# Nanobody substitutions against a transcriptional regulator

An arginine in a loop marked the site on the target, a transcriptional regulator: its backbone paired with that of the starting nanobody's CDR3 loop. Nearby, a largely nonpolar helical surface met the nanobody's framework. All structures here were modeled, and every effect on binding is a prediction rather than a measurement.

Target sequence: MDDPKLNVWHLAILTAILNLGYMQGERQRIKVSRRKLMLLSHINTLPTYHKYFKQLQDLGYIKYMPSYHPGYRSEVELYQERLSHN

Starting nanobody: QLQLVESGGGLVQAGGSLRLSCTASGRTALSGWFRQGPGKEREFVALISRRSDKAYYADSVKGRFTISRDNAKNTLYLQMNSLKSEDTAVYYCAAIGRSPDGDRFGGYWGKGTRVTVSS

The two are predicted to dock like this:
């Protein structure tokens, strides 16, 4: 946990989230889907995507708020705890 | 609100070079460049981590473009060499950071700077 540097897979997912935020006019709390994030991050296999998306969440870089209700979309919130460590 | 202002765009001949700058009004944790060419979707170009200086590039620009930054000036750079017509695009600076007032953490985007590569 020690000195958490993001790898290229984490960066790809974060850039995909940023891209979706731009398209939605949202800075911190962005509507997402697995399909769109995989497309924009160029991660083509579900196990790879799930691993690094979960790592971002577990390490506190993002909060994932899934929707189980029709008509609501899942969201990702960018967390400052880890991303503001500079 | 964190502001990102791009500059350095212009018209350049194929094979030429251009350096883009992006000045931030506050500190950023992660910053990079995206671009949108005519009739195309916005695409990732390059990203740099503030802490590690580790850079990540799109395959289409590897070896030709170099991202760097000057933390003292809150400025991000993109050195673009061996430019091709397909590099023609509006280039956008993007960052994850905190506003100068400290209470709005999130993603921020500049308005873009146009790069046109002529043959």
């Amino acid at each position: 946990m020690d000195d958490p540097k993001l790898n290229v897979w984490h960066l790809a997912i974060l850039t995909a989230i940023l891209n979706l935020g731009y398209m939605q006019g949202e800075r911190q709390r962005i509507k997402v889907s697995r399909r769109k994030l995989m497309l924009l991050s160029h991660i083509n296999t579900l196990p790879t995507y799930h691993k690094y998306f979960k790592q971002l969440q577990d390490l506190g870089y993002i909060k994932y708020m899934p929707s189980y209700h029709p008509g609501y979309r899942s969201e990702v919130e960018l967390y400052q705890e880890r991303l503001s460590h500079n | 609100q964190l502001q990102l202002v791009e500059s350095g765009g212009g018209l350049v001949q194929a094979g030429g070079s251009l350096r883009l700058s992006c000045t931030a009004s506050g500190r950023t944790a992660l910053s990079g460049w995206f671009r949108q060419g005519p009739g195309k979707e916005r695409e990732f170009v390059a990203l740099i981590s503030r802490r590690s200086d580790k850079a990540y590039y799109a395959d289409s620009v590897k070896g030709r473009f170099t991202i760097s930054r000057d933390n003292a000036k809150n400025t991000l750079y993109l050195q673009m060499n061996s430019l091709k017509s397909e590099d023609t695009a509006v280039y956008y600076c993007a960052a994850i950071g905190r506003s100068p007032d400290g209470d709005r953490f999130g993603g921020y985007w500049g308005k873009g700077t146009r790069v046109t590569v002529s043959s």

Numbering is sequential along each chain, not by an antibody scheme. Initially, binder G107 and Y108 met that arginine, target R27, while binder F34, F44, L47, I96 and W109 together covered target L11, T15, L18 and Y22. Each variant was compared with the parent sequence, the best design at that point.

1. As for L30S, the binder was predicted to bind far worse. Binder L30 had rested against target L11 and L14, and with serine no reliable pose emerged. A small polar side chain probably could not cover those helical leucines. L30 stayed.

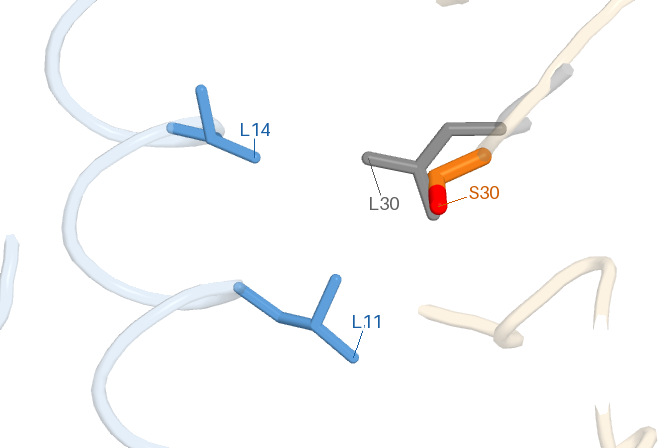
L30S beside target L11 and L14, with the old side chain gray, the new one orange and target residues blue. Only one of the repeated predictions is pictured each time, with dashes for its possible hydrogen bonds; the text goes by what most predictions agree on, which may be fewer bonds.

2. When G107I was introduced, the modeled complex was tighter. Isoleucine preserved glycine's backbone hydrogen bonds to target R27 and added packing against target L18, R27 and L78. It apparently filled a nonpolar space that glycine had left empty, and it entered the parent sequence.

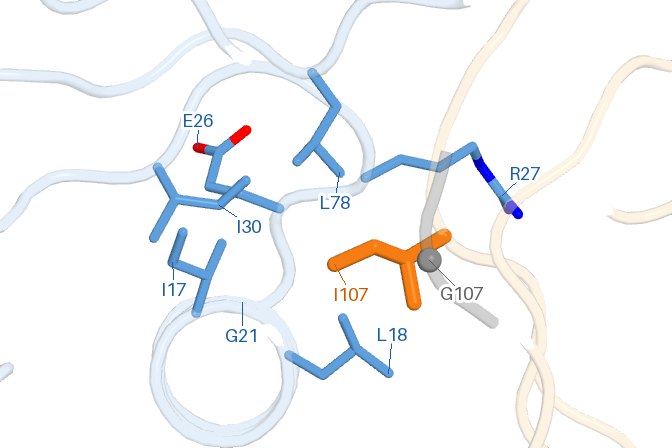
G107I among target L18, R27, I30 and L78.

3. On the matter of I107A, predicted binding suffered. Alanine retained the hydrogen bonds and some contact with target R27 but no longer reached target L18 or L78, suggesting that isoleucine's advantage lay in reaching those leucines. I107 remained.

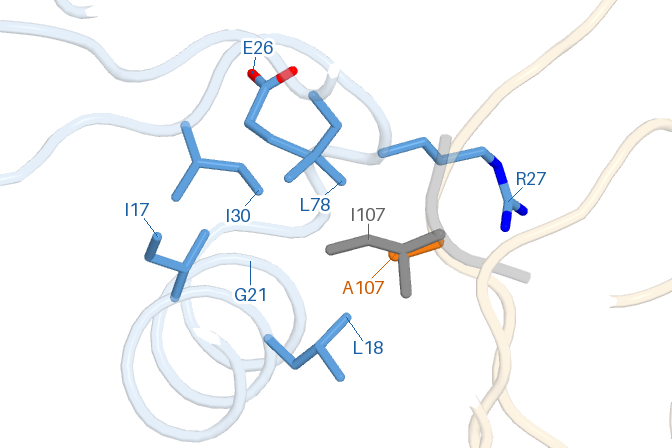
I107A with target L18, R27 and L78.

4. As for A29W, the binder was expected to bind about as well as before. Alanine had only grazed target L83, and tryptophan found no lasting partner. Binder I107 gained contact with target I30, and binder W109 with target G21, without evident benefit. The substitution was not kept.

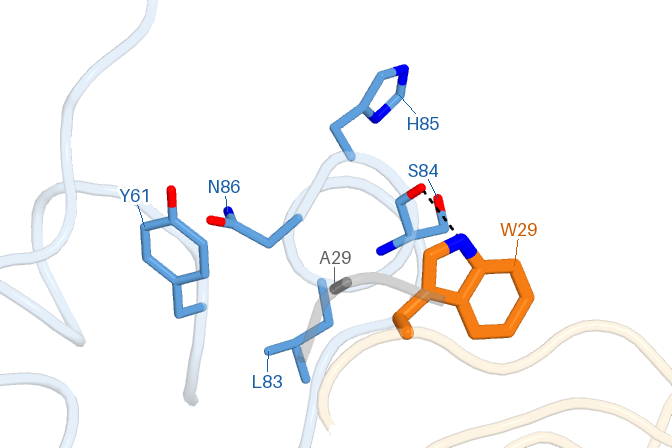
A29W near target Y61, L83 and S84.

5. When A29I was introduced, the computed complex was tighter. Isoleucine settled against target Y61, perhaps because a compact branched chain fitted that ring better than alanine or tryptophan. Elsewhere, binder R104 formed a salt bridge with target E77 and binder I107 reached target I30, while binder R42 lost its hydrogen bond to target Y22 and binder F105 its packing against target L78 and Q80. The gain may therefore have been partly indirect. I29 was carried forward.

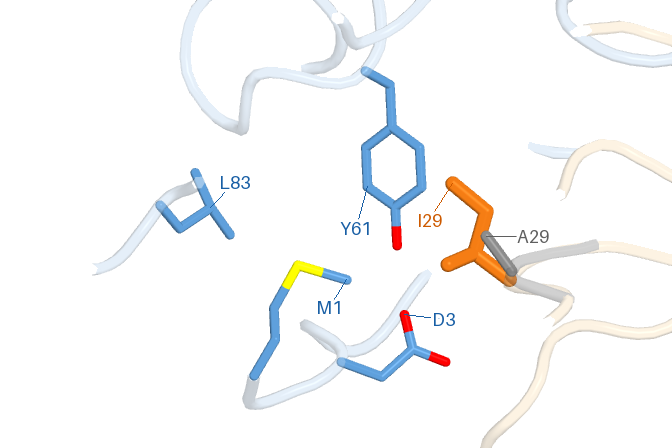
A29I near target Y61 and L83.

6. On the matter of S49T, R51W, K54V and I107D together, predicted binding suffered greatly, and the binder could not be placed with confidence. Binder S49 and K54 had skimmed the target around L6 and L11, binder R51 had touched target D3, and binder I107 had occupied the nonpolar pocket. Burying a charge there was a plausible cause, although this variant could not separate the four substitutions. None was retained.

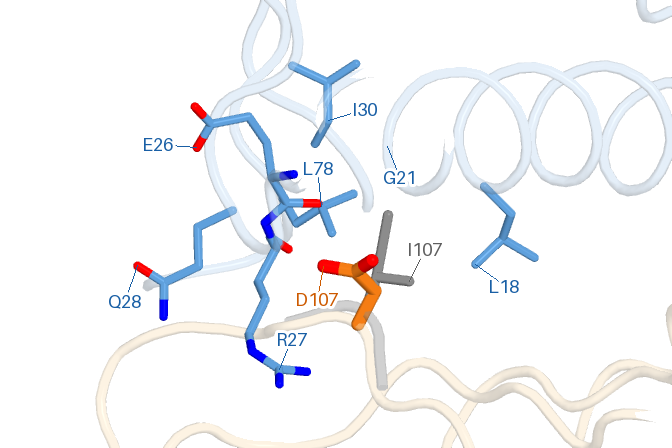
I107D, with the variant laid onto the earlier design's pose, among target L18, R27, I30 and L78.

7. As for Y108R, the binder ended up with far worse predicted binding. Tyrosine had lain against target R27, whereas the variant had no dependable pose. An aromatic ring can sit comfortably beside arginine, while a second positive charge may have been repelled. Y108 stayed.

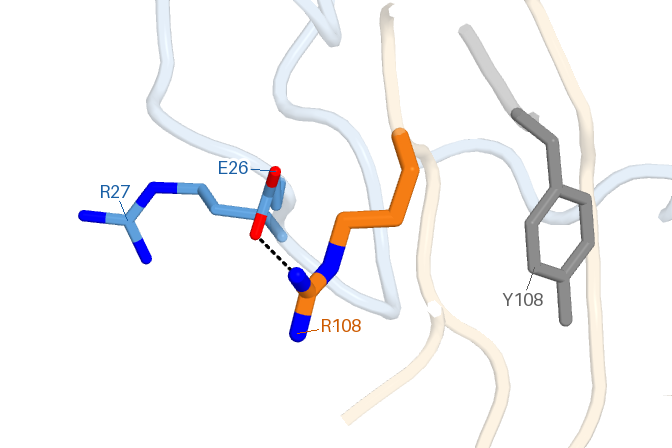
Y108R beside target E26 and R27.

8. When F105Y was introduced, the modeled complex was about as tight as before. The backbone hydrogen bond to target Q80 survived, while packing against target Y79 disappeared. The added hydroxyl found no partner, and the parent sequence kept F105.

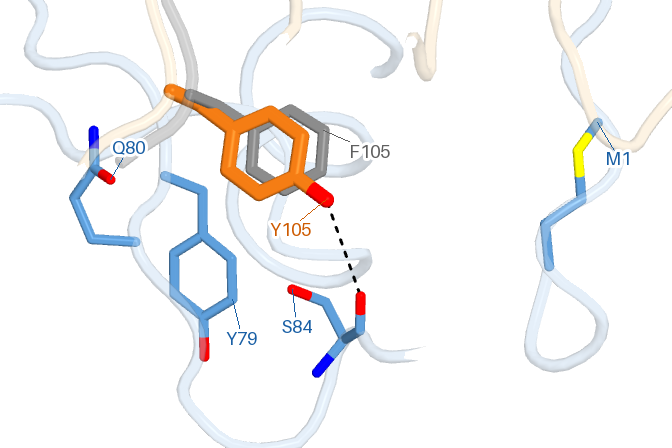
F105Y beside target Y79 and Q80.

9. With S49A, R50W, F105L and I107A combined, predicted binding suffered. Binder A49 touched target L11, binder L105 lay against target L78, Y79 and Q80, and binder R42, K54 and Y56 gained contacts. However, binder position 50 lost its backbone hydrogen bond to target D3, and binder A107 fell short of target L18, I30 and L78. Since I107A had hurt alone, it probably contributed here. The set was dropped.

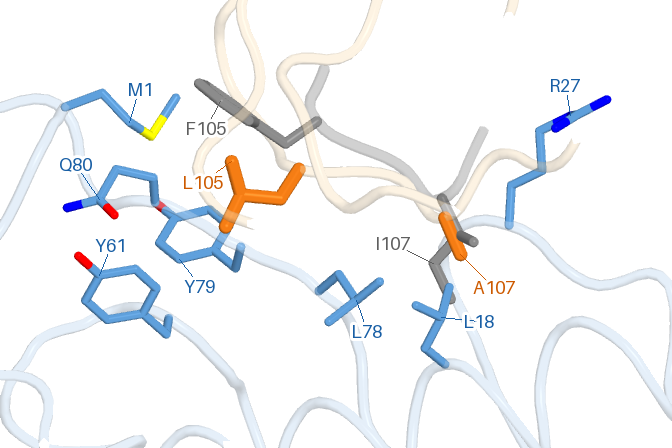
I107A and F105L with target L18, R27, L78, Y79 and Q80.

10. As for L30V, S52N, F105L and G106A together, the binder was predicted to bind better. Binder V30 maintained nonpolar contact with target L14, while binder N52, like the serine, had no steady partner. Binder L105 nestled among target Y61, L78, Y79 and Q80, and its backbone bonded to that of target L78 in place of the earlier bond to Q80. Binder A106 pressed against target R27 and Q28, which glycine had only brushed. Binder R27 and R50 also formed salt bridges with target D3, and binder R51 met target P4, though binder I107 lost target I30. Closer seating of CDR3 was a reasonable explanation, but no single substitution could be credited. All four joined the parent sequence.

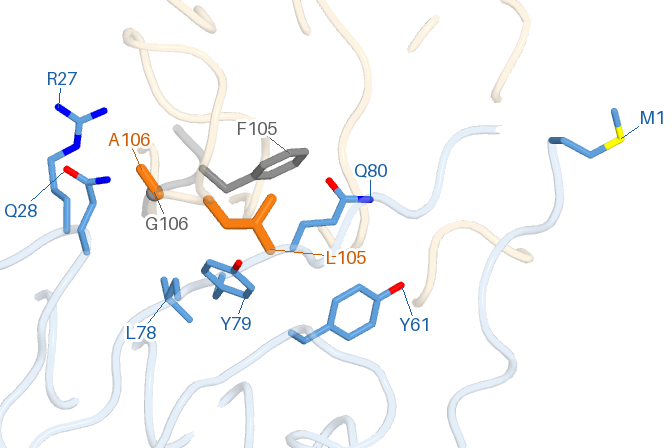
F105L and G106A with target R27, Q28, Y61, L78, Y79 and Q80.

11. When G102T was introduced, the computed complex was much weaker. Neither residue held a steady target contact, yet the pose shifted. Binder I29 left target Y61, binder V30 moved from target L14 to L11, and binder R27 exchanged target D3 for D2. Glycine may have permitted a loop shape that threonine resisted. G102 remained.

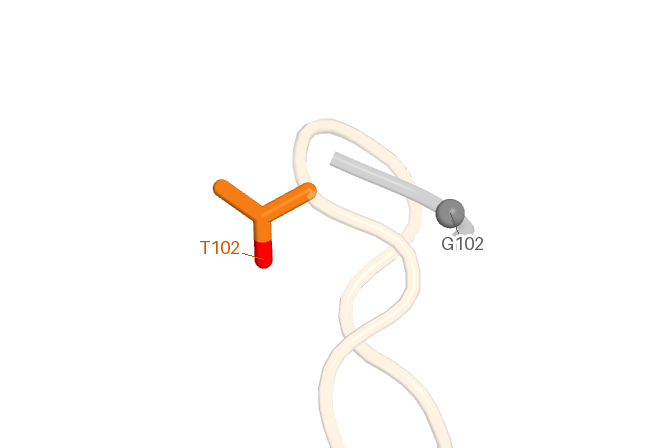
G102T, with the old binder laid onto the new pose and no target residue close enough to draw.

12. On the matter of I107D alone, predicted binding suffered severely. Isoleucine had packed against target L18, R27 and L78, and aspartate yielded no trustworthy pose. Despite the neighboring arginine, stripping water from a carboxylate between two leucines was probably too costly. I107 stayed.

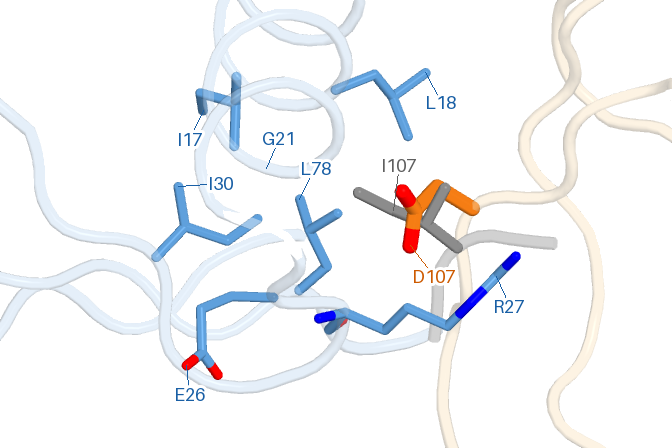
I107D among target L18, R27, I30 and L78.

13. As for I29Y, R51I, Y56D and I107D together, the binder was expected to bind far worse, and no convincing pose was found. In the parent sequence, I29 had met target Y61, R51 target D3 through K5, Y56 target L11, A12 and T15, and I107 the leucine pocket. I107D alone had been similarly damaging, so the other three could not be judged. All were discarded.

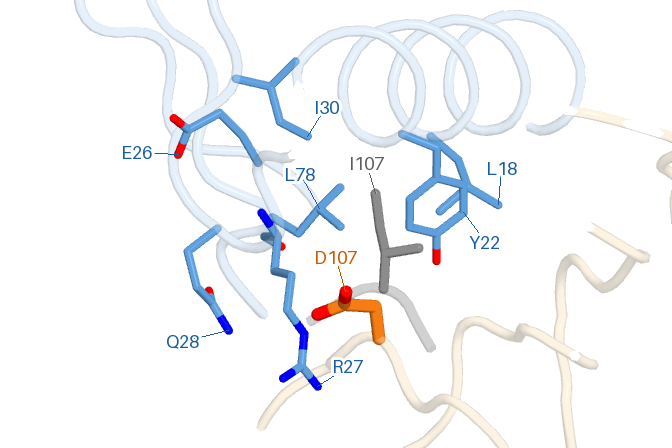
I107D with target L18, Y22, R27 and L78.

14. When S99D was introduced, the modeled complex was essentially no different in strength. Both side chains merely grazed target Q28, so the new charge presumably stayed in water. Binder N52 picked up a contact with target K5, but the parent sequence was unchanged.

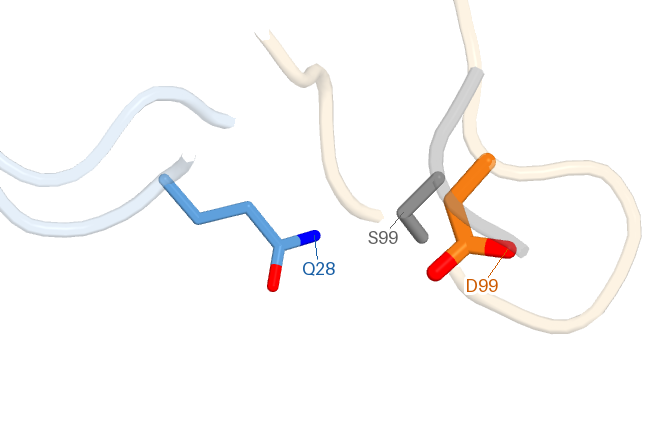
S99D beside target Q28.

15. On the matter of Y108L, predicted binding fell sharply. Both residues made only glancing contact with target R27, which did little to explain the loss. However, binder I107 lost a backbone hydrogen bond to target R27, and binder V30 lost target L14. With both arginine and leucine disfavored, tyrosine may have served to brace the loop. Y108 was kept.

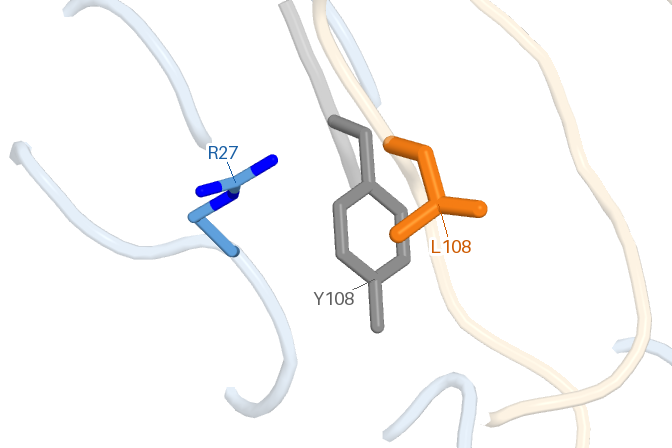
Y108L beside target R27.

16. As for R50W, the binder was predicted to bind about as well as before. Tryptophan found no stable contact, and the salt bridges from binder R50 and R27 to target D3 vanished, as did binder V30's contact with target L14. Binder R51 bridged to target D3 instead, and binder N52 and K54 reached target K5 and N7, possibly compensating. R50 stayed.

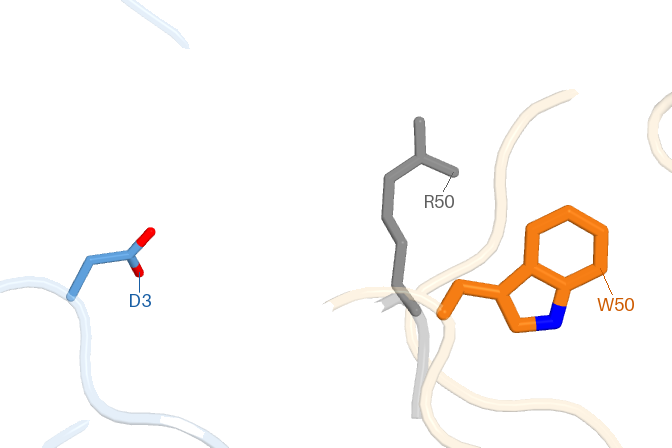
R50W beside target D3.

The best design was variant 10, carrying A29I, L30V, S52N, F105L, G106A and G107I. It was predicted to bind far better than the starting nanobody, with a confidently modeled interface.

Final sequence: QLQLVESGGGLVQAGGSLRLSCTASGRTIVSGWFRQGPGKEREFVALISRRNDKAYYADSVKGRFTISRDNAKNTLYLQMNSLKSEDTAVYYCAAIGRSPDGDRLAIYWGKGTRVTVSS

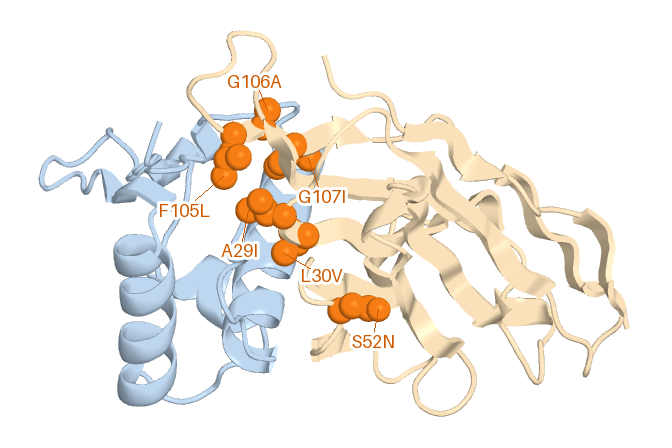
The whole final complex, with the target pale blue, the binder pale orange and side chains that differ from the start as orange spheres.

The predictions favored a binder whose CDR3 backbone paired with target R27 and L78, with a sizable nonpolar side chain, isoleucine, at binder 107 reaching target L18 and L78. They also favored isoleucine at binder 29 against target Y61, and leucine or valine at binder 30 against target L14. Binder L105 and A106 fitted well, though their support came only from a combined variant. Around this core, nonpolar framework residues covered the target helix, and binder arginines met target D3, with R50 itself replaceable.

The models tolerated tyrosine in place of phenylalanine at binder 105 and aspartate at 99, without rewarding either. They argued against shrinking binder 107 or making it acidic, placing serine at 30, and replacing G102 or Y108, two binder residues that mattered far more than their direct contacts suggested.